Fitting an antibody to a CBM-cenC domain

A tryptophan lies in one strand of our target, its broad aromatic ring close to a tyrosine, with loops of small and polar residues nearby. The target is a CBM-cenC domain-containing protein from Hymenobacter, possibly just one domain of it, and the binder is an antibody Fv.

Target sequence: MKNFLWVAALIGLAACSSSDEKKVDANTLTSTSFEEIAGWGVDMGTLSRERAHTGVYALKVDNAHDFSLTYDVVVGQVSPRKIKKINVHGWVFLPSTNTNAILGLQVTDPSQDNKAIWGDGIKMDEAVKDYNKWVEVSKDMEMPAELAPTHHLKMYLWRAGAIDPVYADDLSIQVIE

Starting design: VH: EVQLQQSGPELVQPGASVKISCKTSGYLFPNAIIHWVKQSHGKSLEWIGGIRLDTGETSYKQSFKDKATLTVDKSSSTAYMELNSLTSEDSAVYYCATTKFEYWGQGTLVTVSA VL: DILLTQSPAILSVSPGERVSFSCRASQSVDQKLHWFQQRINGSPRLLIEYIVIKASGIPSRFSGSGSGTDFTLTINSVESEDIADYYCQQTKSLPYTFGSGTKLEIK

Every structure and outcome here is computed by a model, and none is measured. HC and LC mark the antibody's heavy and light chains, each numbered sequentially, and residues without either label belong to the target. Each mutant is compared with the baseline, the best design so far.

The model cannot place the starting design on the target with confidence, so there are no contacts to guide us. What happens with HC N31S + LC E49D, which shortens one side chain in CDR-H1 and another in the framework?

Prediction: The mutant ranks worse and is dropped. It has no reliable placement either, so we can neither explain the loss nor divide it between the replacements.

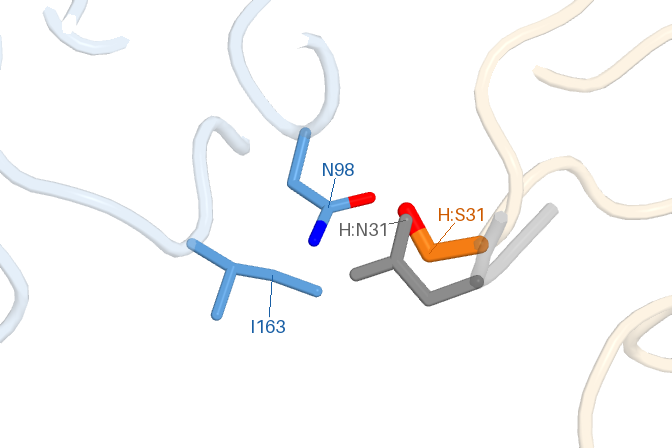
HC N31S near target N98 and I163, with the old side chain gray, the new one orange and target residues blue. Throughout, dashed lines are the polar contacts of just the one model drawn; the discussion ignores those that don't recur across predictions.

HC F29, in CDR-H1, likewise has no known partner. What does HC F29R do, trading an aromatic ring for a long, charged side chain?

Prediction: By the model, this mutant is far more likely to bind, and it becomes the baseline. The antibody now has a defined position, with HC R29 hydrogen bonding to the backbone of T99. Arginine's reach and hydrogen bond donors probably suit this polar loop in a way phenylalanine cannot.

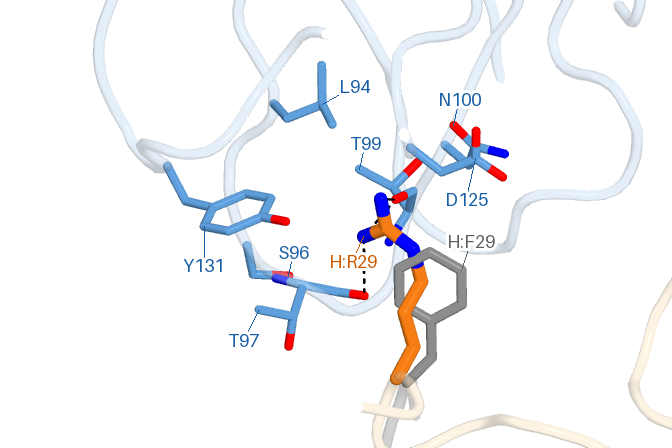
HC F29R among target T97, T99, N100, D125 and Y131.

HC R29 holds the T99 backbone. What if HC R29G removes the side chain altogether?

Prediction: It ranks far worse, and arginine stays. The placement becomes uncertain again. Since both phenylalanine and glycine leave it so, the earlier gain seems to come from arginine itself, beyond simply removing the ring.

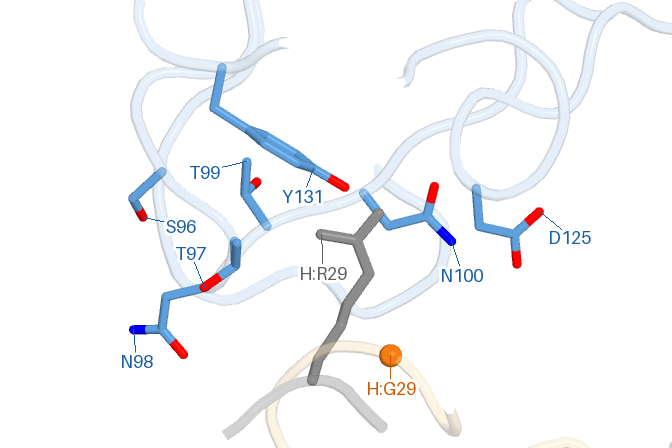
HC R29G beside target T97, N98, T99 and N100.

Next door, HC P30 rests against T97. How does a second arginine, HC P30R, fare?

Prediction: This one ranks worse, so proline remains. HC R30 only grazes T97. HC N31 gains a hydrogen bond to the T97 backbone and LC E49 meets K123, but LC K32 loses its salt bridge to D66. In this baseline, the rearrangement apparently costs more than it returns.

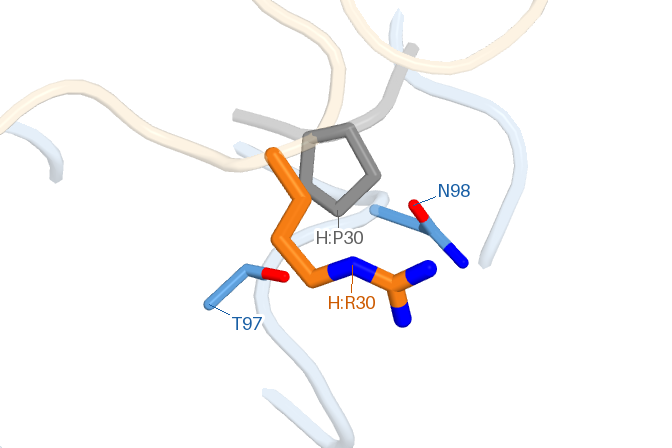
HC P30R with target T97 and N98.

HC L28, also in CDR-H1, makes no lasting contact with the target. What comes of HC L28R?

Prediction: The model finds it less likely to bind, and it is set aside. HC R28 finds no lasting partner either, while HC R29 gains a salt bridge to D125. These contacts do not explain the decline.

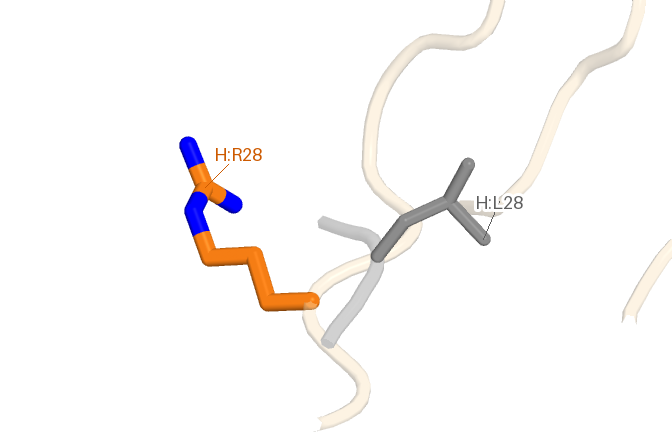
HC L28R, with no target residue close enough to draw.

In CDR-H2, HC R52 just brushes I163. How does an aromatic ring do beside that hydrophobic residue, in HC R52Y?

Prediction: The mutant ranks far worse and can no longer be placed with confidence, so HC R52 is kept. Its charge or flexibility may matter, though so light a contact hardly accounts for the loss.

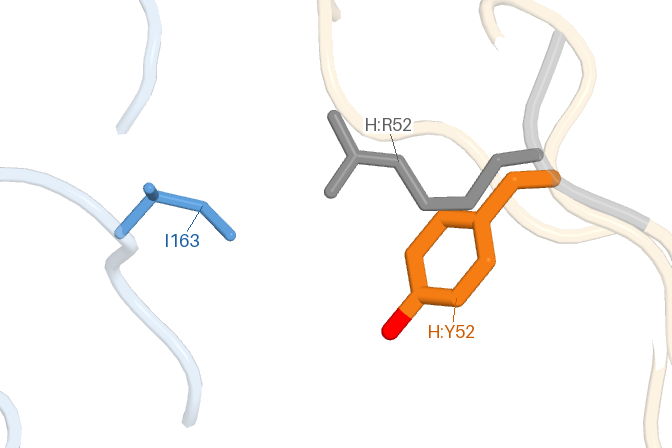
HC R52Y near target I163.

HC L28 still lacks a steady partner, and LC I53 in CDR-L2 lies against W158. What do we expect from HC L28R + LC I53L?

Prediction: Together they rank better, and both enter the baseline. HC R28 remains unengaged, while LC L53 settles against I102, G119 and D120. LC Q31 leaves F67, and the LC K32 salt bridge to D66 goes. Since HC L28R alone ranked worse, leucine is the likely source of the gain, perhaps because branching farther from the backbone fits these strands. It is not tested alone, however.

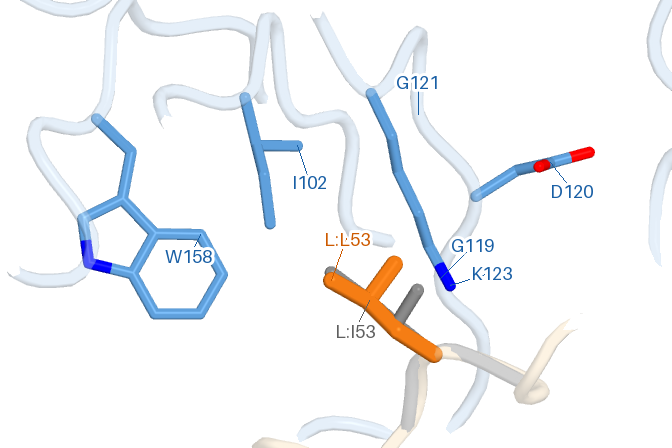
LC I53L among target I102, G119, D120 and W158.

LC K54, in CDR-L2, hydrogen bonds through its backbone to K123. Does LC K54R, which keeps the charge, change anything?

Prediction: The ranking is about the same, and the baseline stands. The backbone bond survives, although HC N31 loses a hydrogen bond to N98. A main-chain contact plausibly cares little which basic side chain is attached.

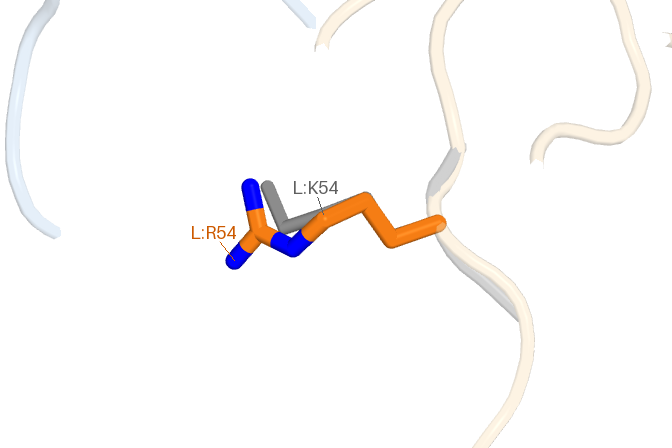
LC K54R, with no target residue near enough to be shown.

LC Y50, in the same loop, leans on W158. What follows from putting a polar amide there with LC Y50Q?

Prediction: It is less likely to bind, by the model, and is not kept. LC Q50 still touches W158. HC R28 gains hydrogen bonds to Y131 and the D125 backbone, and LC S56 gains one to E126, while HC P30 leaves T97. Glutamine is probably a poorer partner for the tryptophan's nonpolar face, and the distant bonds do not compensate.

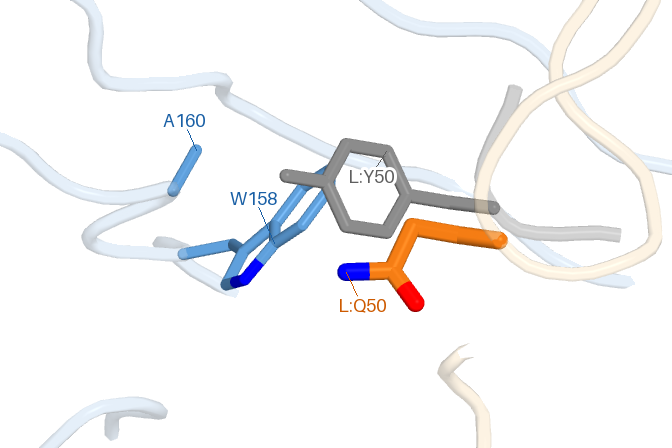
LC Y50Q beside target W158 and A160.

In CDR-H3, HC K100 lies against N100. What if HC K100L makes it shorter and uncharged?

Prediction: The mutant ranks worse, leaving lysine in place. HC L100 only skims A160. LC S56 bonds to E126, but HC N31 loses its bond to N98 and LC L53 leaves G119. Leucine may lack the reach or polarity these loops call for.

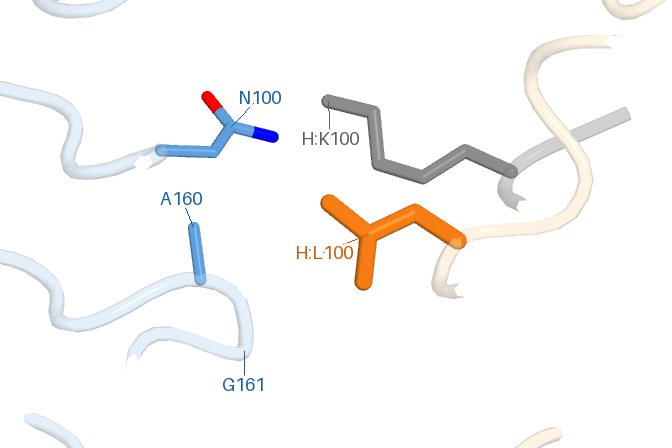
HC K100L with target N100, A160 and G161.

The framework residue LC E49 now forms a salt bridge with K123. How does a large ring compare, in LC E49W?

Prediction: Far worse is the ranking, and glutamate stays. LC W49 contacts I102, but the bridge is gone, as is the HC N31 bond to N98. New links from LC K32 to D66 and LC S56 to E126 do not rescue it. Lost charge, added bulk or both could be responsible.

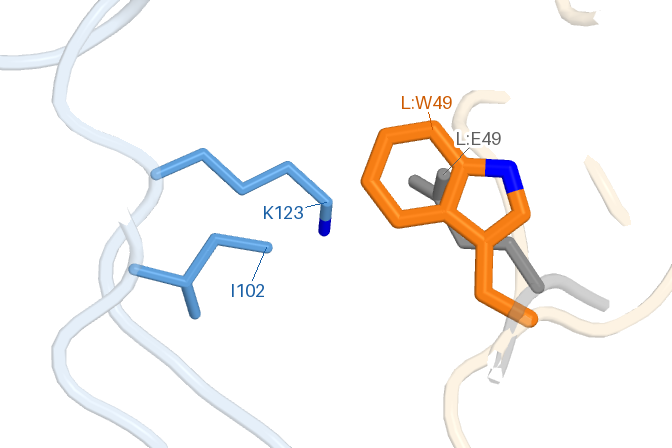
LC E49W near target I102 and K123.

Return to LC Y50, against W158. What about a compact, branched hydrocarbon, LC Y50I?

Prediction: The model rates this mutant far more likely to bind, making it the baseline. LC I50 touches both Y156 and W158. HC R52 closes on I163, HC K100 meets A160, and LC K32 regains D66. HC P30 leaves T97, LC L53 leaves G119, and LC E49 gives up its salt bridge, so that bridge is evidently dispensable here. Isoleucine seems to offer the nonpolar surface glutamine lacks while fitting more snugly than tyrosine.

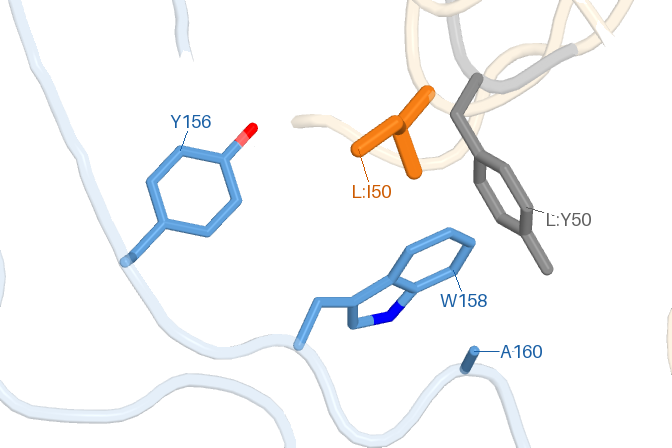
LC Y50I with target Y156, W158 and A160.

HC P30 now rests on N98. What does HC P30R do in this setting?

Prediction: This time it ranks better and is carried forward. HC R30 hydrogen bonds to N98 through its own backbone, and HC R28 bonds to the backbones of T97 and T99 while lying against D125. Proline has no backbone NH and restricts the loop, so replacing it may let CDR-H1 settle. The same replacement lost earlier, which suggests that its value depends on the intervening changes.

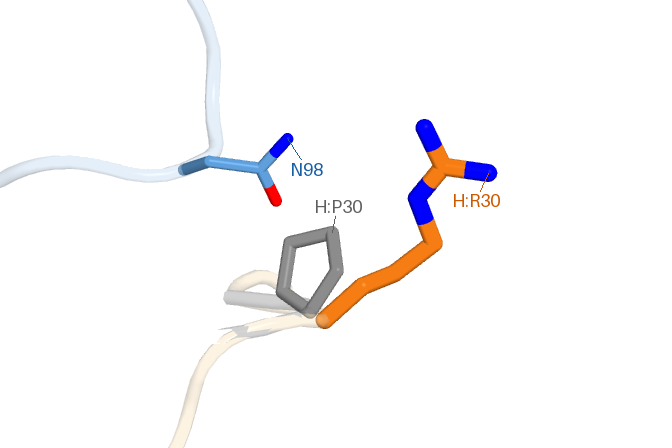
HC P30R beside target N98.

HC T99, in CDR-H3, sits against G161. Does removing a methyl group with HC T99S matter?

Prediction: The ranking hardly moves, and threonine is retained. HC S99 makes only faint contact with G161, and HC R28 loses its bond to the T97 backbone. Neither contact appears decisive.

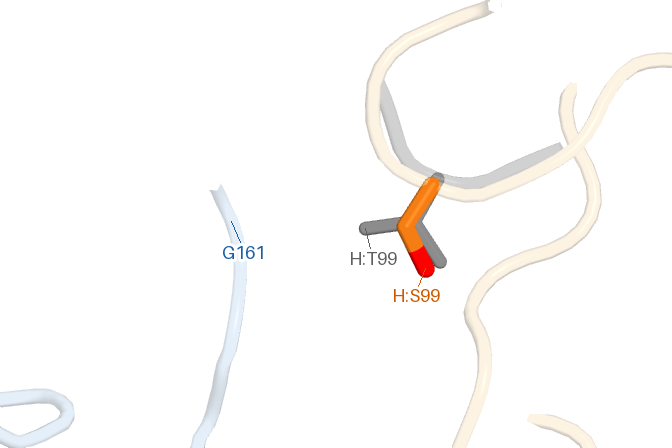
HC T99S next to target G161.

LC L53 touches I102, D120 and W158, and the LC K54 backbone bonds to K123. What happens with LC L53W + LC K54L?

Prediction: The pair ranks far worse and is discarded. LC W53 keeps leucine's partners, adds G104, G119 and Y156, and hydrogen bonds to the L105 backbone. LC L54 preserves the K123 bond, but LC I50 loses Y156. The large ring may crowd its neighbor, though the loss of lysine's charge cannot be excluded.

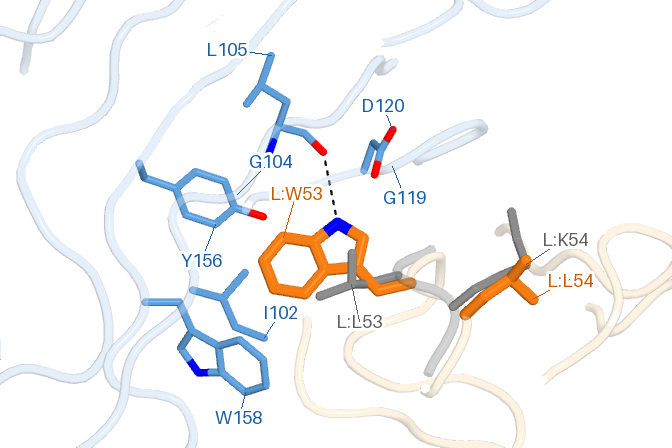
LC L53W + LC K54L, with target I102, L105, G119, D120, Y156 and W158.

With LC L53 still against I102, D120 and W158, how does the smaller LC L53V fare?

Prediction: By the model it is less likely to bind, so leucine stays. LC V53 retains only D120, and is probably too short to span the patch.

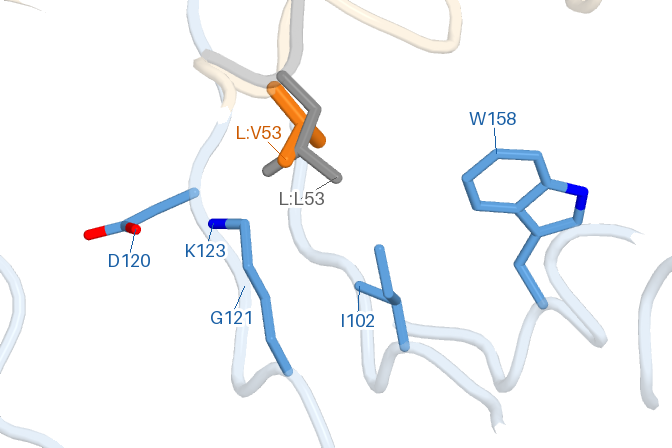
LC L53V among target I102, D120 and W158.

The best design overall carries HC L28R + HC F29R + HC P30R + LC Y50I + LC I53L. It ranks far better than the start, and its predicted interface is confident.

Final design: VH: EVQLQQSGPELVQPGASVKISCKTSGYRRRNAIIHWVKQSHGKSLEWIGGIRLDTGETSYKQSFKDKATLTVDKSSSTAYMELNSLTSEDSAVYYCATTKFEYWGQGTLVTVSA VL: DILLTQSPAILSVSPGERVSFSCRASQSVDQKLHWFQQRINGSPRLLIEIIVLKASGIPSRFSGSGSGTDFTLTINSVESEDIADYYCQQTKSLPYTFGSGTKLEIK

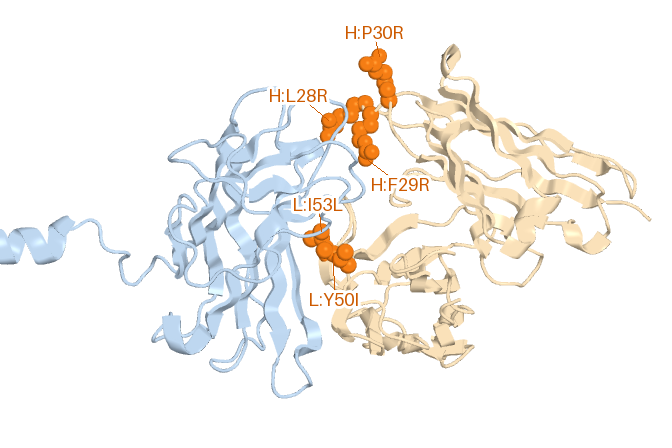
The final complex, with the target pale blue, the binder pale orange and side chains that differ from the start as orange spheres.

What does this target want? The predictions favor medium-sized aliphatic side chains around W158: isoleucine at LC 50, which also reaches Y156, and leucine at LC 53, which also reaches I102 and D120. Along the loop from T97 to T99 they favor hydrogen bonding from CDR-H1, with arginine at HC 29 above all. Arginines at HC 28 and HC 30 belong in the favored design only alongside the LC replacements.

The predictions also favor keeping HC R52 by I163, HC K100 by A160 and LC E49 by W158. LC K32 pairs with D66, and LC V52 lies across Q106, A116, W118 and G119, though neither is varied here. Conservative replacements at LC 54 and HC 99 are tolerated. The model argues against glutamine at LC 50, valine at LC 53, and large rings at HC 52, LC 49 and possibly LC 53, where extra contacts are no guarantee of a better ranking.